Side-chain preferences of a nanobody modelled against the RRP5 S1 motif domain

The target was an S1 motif domain of the rRNA biogenesis protein RRP5 from Arabidopsis thaliana, with the sequence: GLVTHGWITKIEKHGCFVRFYNGVQGFVPRFELGLEPGSDPDSVFHVGEVVKCRVTSAVHGTQRITLSFM

The starting nanobody, numbered sequentially rather than by an antibody scheme, was: QVQLVESGGGLVQAGGSLRLSCAASGLVSRIATVAWFRRAPGKEREFVAAIIWKFGFTYYADSVKGRFTISRDHAKNTVSLQMNSLRPEDTAVYYCAASVEYLPSDELKPENFDYWGQGTRVTVSA

Predicted complex (target, then binder):
């Protein structure tokens, strides 16, 4: 549930990678980007774009997180 | 820690098929990305295929697209590589590797993987 801000570091057809100030990187799977079906993520988002993210899962003891833009 | 054990290597004729398996044990909840790499004699390890463990998204080297399929089995903590239409140039030692990070496609390089198996040899005869 944590909501925070990071910036997009990579855009791929399966989703976006987002980095935060503490160096942690998260992954937003394609179906959490809020896009229309069939839309290409790189037509909507840009590398370096600051985005609001909700943490949907985190593995305790790691820096691995999954995120949602929705 | 995580331990990875490959199996399924062997000798096969060109055009044949082989299925490799990678069994993970230990702290498997740490695994985010699993990949296969291969090393032919005298060459560097090269990326073959990867899967994002949680979501099942897959990535393939251009040289294997359409011939190889990577898949996962959560119940058995295994990742498999189905290799069809094998060619002599597929001859290599195949390594299973795991990363604790989600990796973008341009970071699927050996230095970004934390755990490695010992390798399984695949020989494809003409």

All structures and outcomes described here were computed by structure prediction, and none was measured in an assay.

The first variant changed F to R at position 57 and Y to N at position 59, both in CDR2. It was predicted to bind far more weakly than the starting design. F57 had rested against the target's H14, F27 and P29, while Y59 had touched H14 and hydrogen-bonded to E12. The variant could not be placed reliably, perhaps because it had lost this aromatic cover.

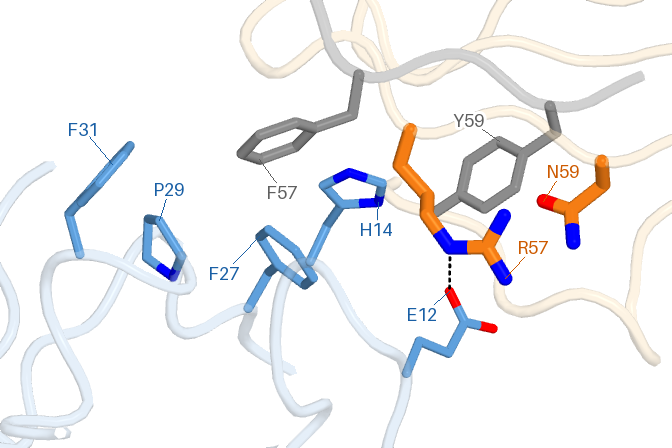
F to R at position 57 and Y to N at position 59, with old side chains in gray, new ones in orange, and target residues including E12, H14 and F27 in blue. These views use one predicted model apiece and draw its polar contacts as dashes; the description keeps to bonds found in a majority of the models.

In CDR3, E to R at position 101 was combined with S to D at position 105, and the modelled interaction became stronger. E101 had lacked a steady partner, whereas R101 lay against the target's Q63. D105 kept the backbone hydrogen bond to target E12 and traded serine's other bond to it for a salt bridge with target K10, despite bringing a like charge near E12. Elsewhere, binder Y102 gained contact with target I65 and a hydrogen bond to T66, while binder R30 and K54 lost hydrogen bonds. This variant became the current lead.

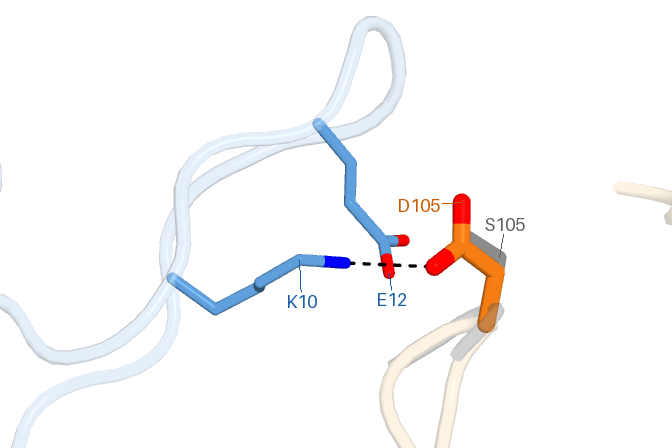
S to D at position 105, beside target K10 and E12.

Mutating F to L at position 55 in CDR2 and Y to M at position 102 in CDR3 was predicted to destabilize the complex severely. F55 had covered the target's F27, P29, F31 and T66. Y102 had met target F17, F27, R64 and I65 and hydrogen-bonded to T66. No dependable pose emerged, suggesting that hydrophobicity alone could not replace at least one of these rings.

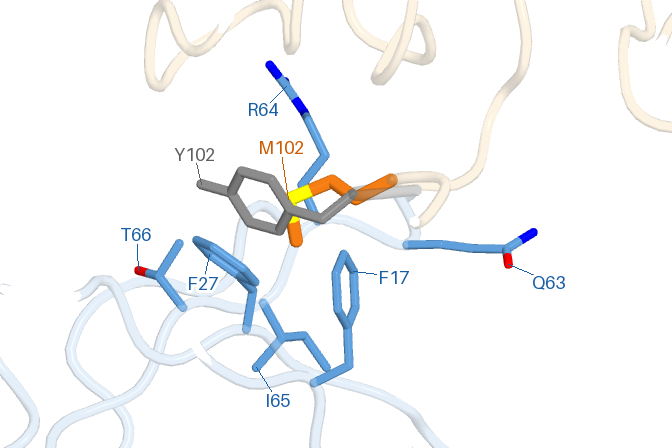
Y to M at position 102, among target F17, F27, R64, I65 and T66.

A variant with Y to N at position 59 and D to A at position 106 was expected to be a much weaker binder, and its placement was uncertain. D106, in CDR3, had only grazed the target's K10, so losing the tyrosine's contacts with target E12 and H14 seemed the likelier cause.

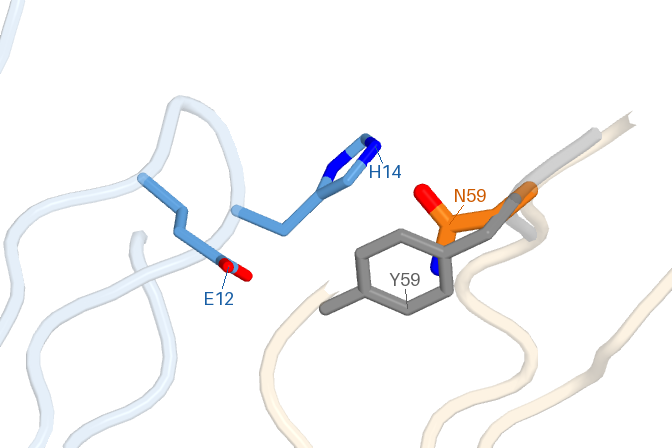
Y to N at position 59, near target E12 and H14.

Changing Y to K at position 59 and Y to E at position 102 was predicted to be very harmful. Flexible charged chains replaced both rings, and no convincing complex formed. Lysine could in principle have paired with the target's E12, but glutamate was probably ill suited to the surface around target F17 and F27.

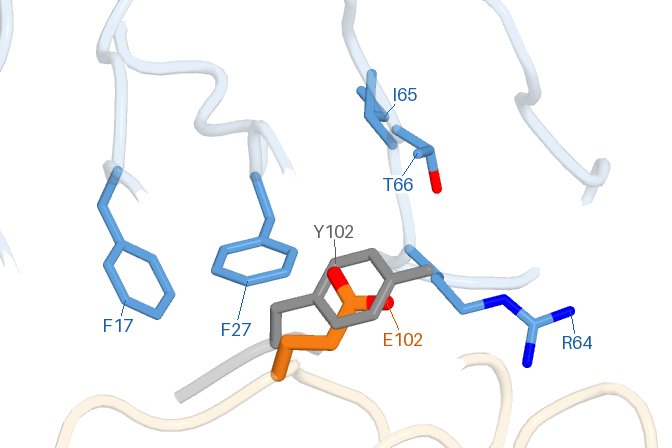
Y to E at position 102, with target F17, F27, R64, I65 and T66.

With S to E at position 29 in CDR1 and L to F at position 103 in CDR3, the modelled interaction became much weaker. Position 29 kept its backbone hydrogen bond to target R64, and position 103 still only brushed target F17. Binder D105 lost its packing against E12, and binder R30 gained a hydrogen bond to the backbone of target G61. These small shifts did not explain so large an effect.

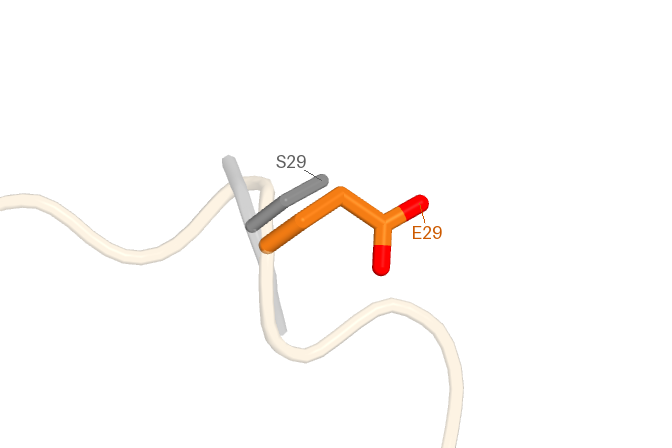
S to E at position 29, with no target residue close enough to be drawn.

Replacing R with T at position 30 in CDR1 and P with D at position 104 in CDR3 was predicted to be harmless, though it brought no gain and was not retained. T30 touched the target's T62 as arginine had. D104 preserved proline's contacts with target K10 and F17, and the lysine's positive charge may have offset repulsion from nearby E12.

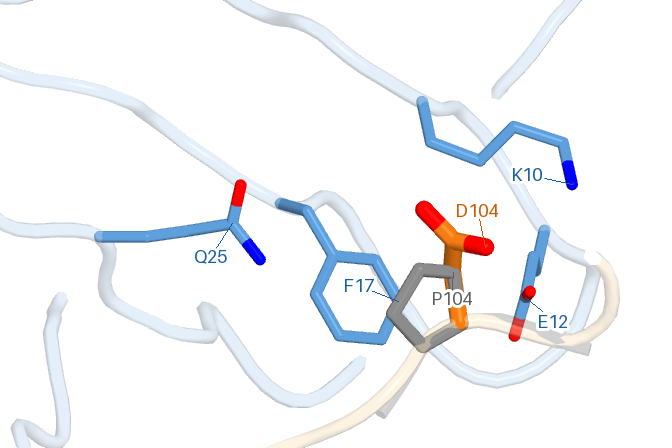
P to D at position 104, beside target K10, E12 and F17.

The next variant, F to V at position 55 with D to E at position 106, was predicted to bind much more weakly and had no reliable pose. The mutation at 106 conserved the charge of a marginal residue. More plausibly, valine was too small to span the target's F27, P29 and F31.

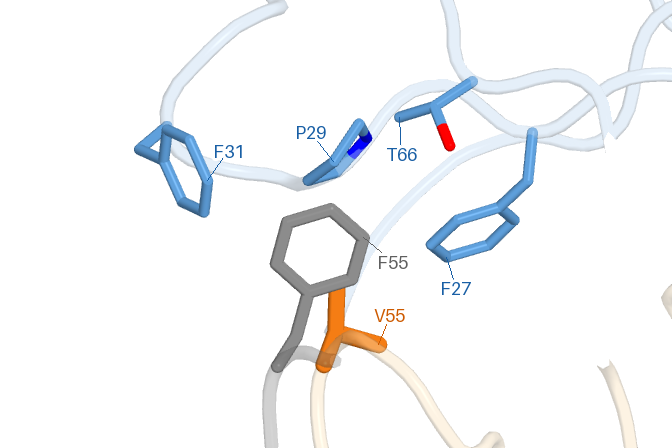
F to V at position 55, facing target F27, P29, F31 and T66.

V to Y at position 100 and Y to F at position 102 together were predicted to destabilize the complex greatly. V100 had formed a main-chain hydrogen bond with target R64, whereas Y100 merely skimmed Q63 and R64. F102 still met target F27, R64 and I65 but lost F17 and the hydrogen bond to T66. Either CDR3 mutation could have been responsible.

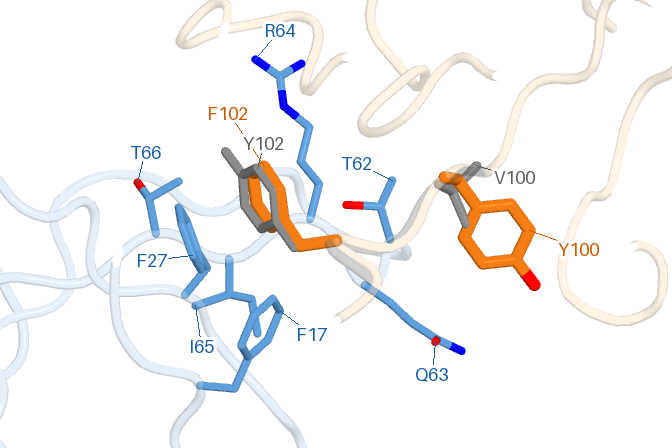
V to Y at position 100 and Y to F at position 102, with target F17, F27 and T62 to T66.

Mutating F to Y at position 57 and L to W at position 103 gave what was expected to be a far weaker binder. Y57 kept the target's H14 and F27 but lost P29 and F31, possibly because its hydroxyl suited that nonpolar patch poorly. W103 made only glancing contact with target F17, although both variants that enlarged L103 fared badly. Binder R101 gained a hydrogen bond to Q63, while binder D105 lost its packing against E12.

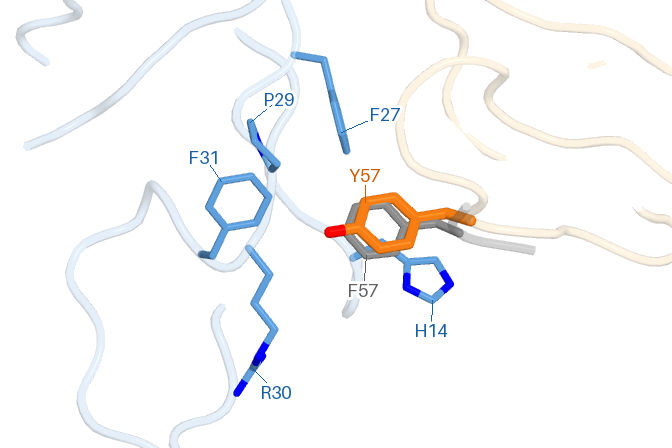
F to Y at position 57, near target H14, F27, P29 and F31.

R to H at position 30, paired with P to Y at position 104, was predicted to be highly harmful. The original residues had touched target T62 and target K10 and F17, respectively. The new contacts could not be established, but a bulky tyrosine in place of a rigid proline may have distorted CDR3.

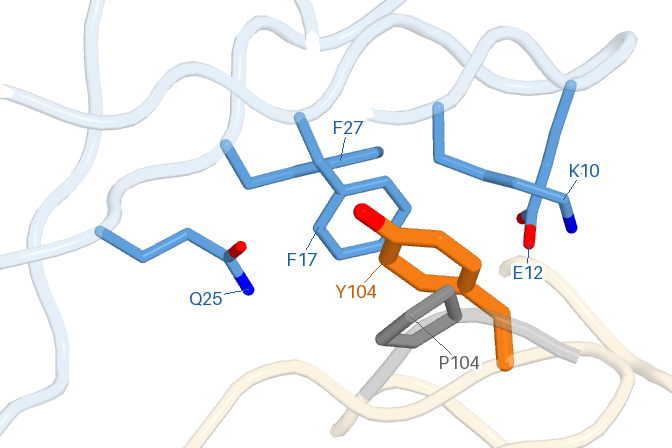
P to Y at position 104, laid onto the current lead's pose beside target K10, E12 and F17.

The single mutation P to Q at position 104 made the modelled interaction far weaker, leaving no trustworthy pose. Proline probably helped shape the loop against the target's K10 and F17. It was not indispensable, since aspartate had been tolerated alongside T30, perhaps through an attraction to K10 that glutamine and tyrosine lacked.

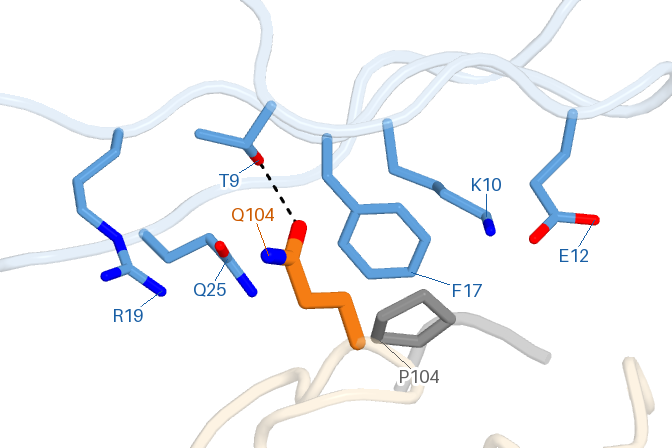
P to Q at position 104, with target K10, E12, F17 and Q25.

A variant carrying A to D at position 32 in CDR1 and D to Y at position 105 was predicted to bind far more weakly. It could not be positioned with confidence. A32 had sat against target R64, where a larger residue may not have fitted despite its complementary charge, and tyrosine could not reproduce the salt bridge to target K10.

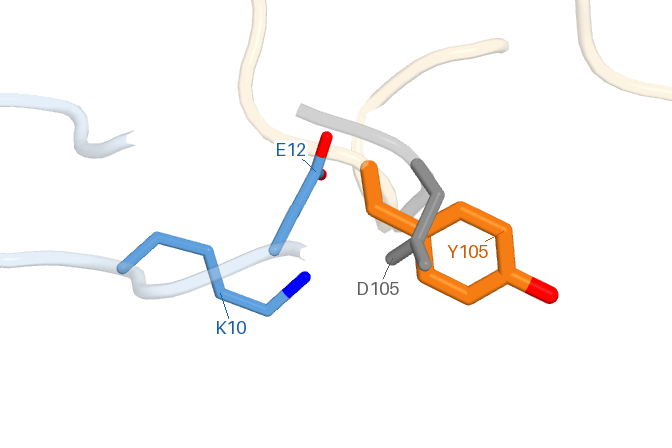
D to Y at position 105, laid onto the current lead's pose near target K10 and E12.

Changing V to R at position 100 and D to E at position 105 left predicted binding essentially unchanged, and the current lead was kept. R100 retained the main-chain bond with target R64 and added contact with T62. E105 kept only the backbone hydrogen bond to target E12. Either the salt bridge to K10 was dispensable or the new contact compensated for it.

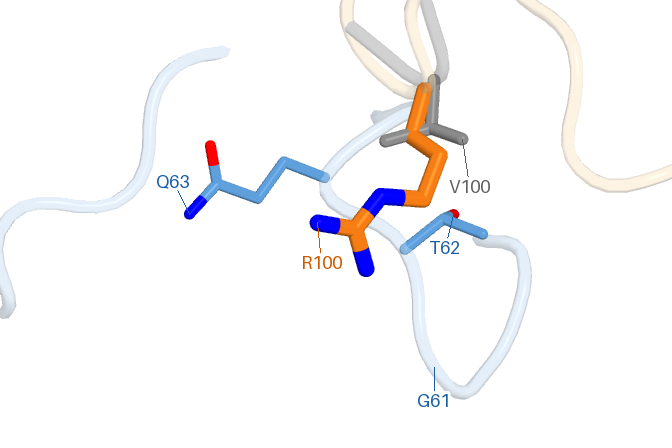
V to R at position 100, beside target G61, T62 and Q63.

Reverting R to E at position 101 was predicted to weaken binding. Contact with the target's Q63 disappeared, as did that between binder Y102 and target I65, although binder R30 and K54 regained hydrogen bonds to R64 and S57. This isolated a contribution from R101 within the pair adopted earlier.

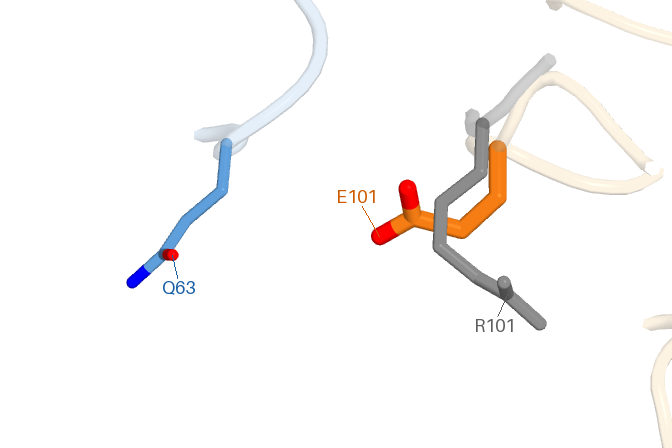
R to E at position 101, next to target Q63.

In CDR1, R to Y at position 30 together with T to N at position 33 was predicted to stabilize the complex. Y30 kept the contact with target T62 and extended to V59, a nonpolar partner suited to its ring. Position 33 had no steady contact before or after, but an indirect effect could not be excluded. Both mutations entered the current lead.

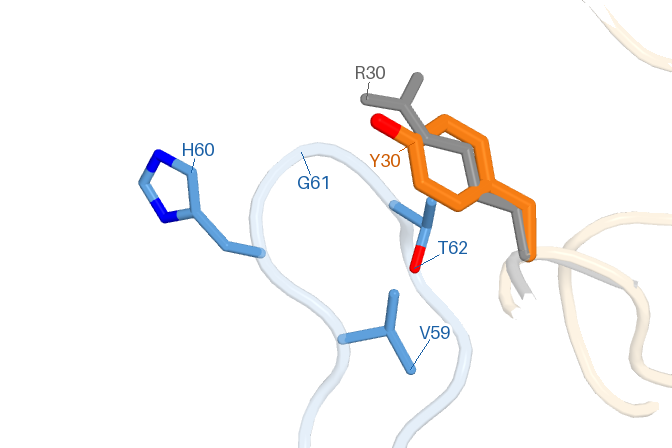
R to Y at position 30, against the target loop from V59 to T62.

With V to D at position 100, the nanobody was predicted to bind more tightly, and the mutation was kept. D100 touched target T62 and formed main-chain hydrogen bonds with Q63 as well as R64, while binder Y102 settled against T66. Arginine had also reached T62, in a variant with no net gain, so the extended backbone pairing may have mattered more.

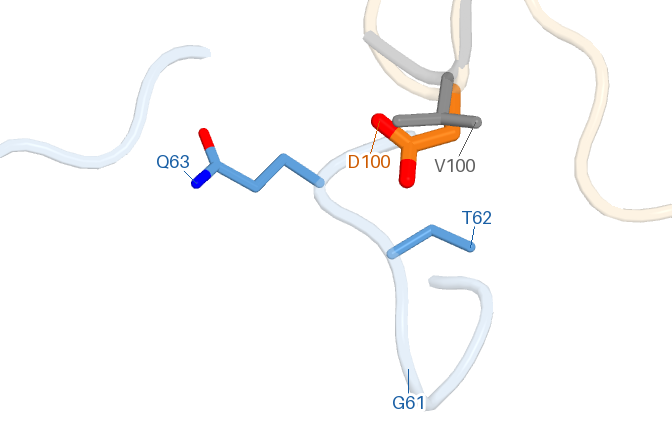
V to D at position 100, beside target G61, T62 and Q63.

This variant, carrying Y30, N33, D100, R101 and D105, was the best overall. It had a confidently modelled interface and was expected to be a far stronger binder than the starting design. Its sequence was: QVQLVESGGGLVQAGGSLRLSCAASGLVSYIANVAWFRRAPGKEREFVAAIIWKFGFTYYADSVKGRFTISRDHAKNTVSLQMNSLRPEDTAVYYCAASDRYLPDDELKPENFDYWGQGTRVTVSA

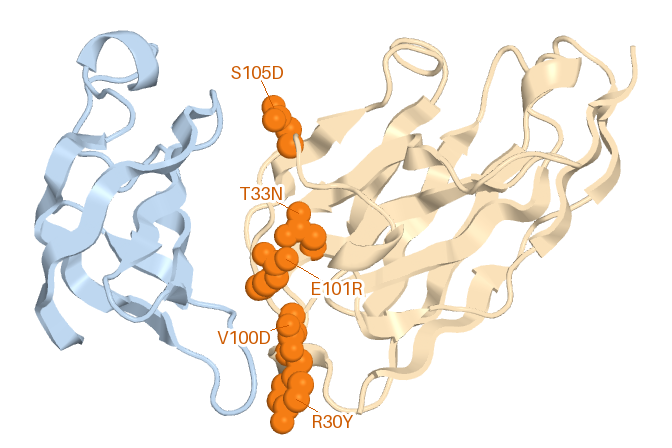
The whole final complex, with the target in pale blue, the binder in pale orange and side chains that differ from the start as orange spheres.

Taken together, the predictions favored an aromatic core on the binder: phenylalanines at 55 and 57 over the target's F27, P29 and F31, tyrosine at 59 against E12 and H14, and tyrosine at 102 between F27 and the stretch from R64 to T66. Along the target loop from V59 to R64, they favored aspartate at 100 with its backbone paired to the target, arginine at 101, and tyrosine at 30, tested only with N33. Near target K10 and E12, they favored proline at 104, with aspartate tolerated, and an acidic residue at 105. They argued directly against glutamine at 104 and glutamate at 101. On the less certain evidence of paired mutations, they also argued against replacing the core aromatics, even conservatively, enlarging the binder's S29, A32 or L103, or placing tyrosine at 100, 104 or 105.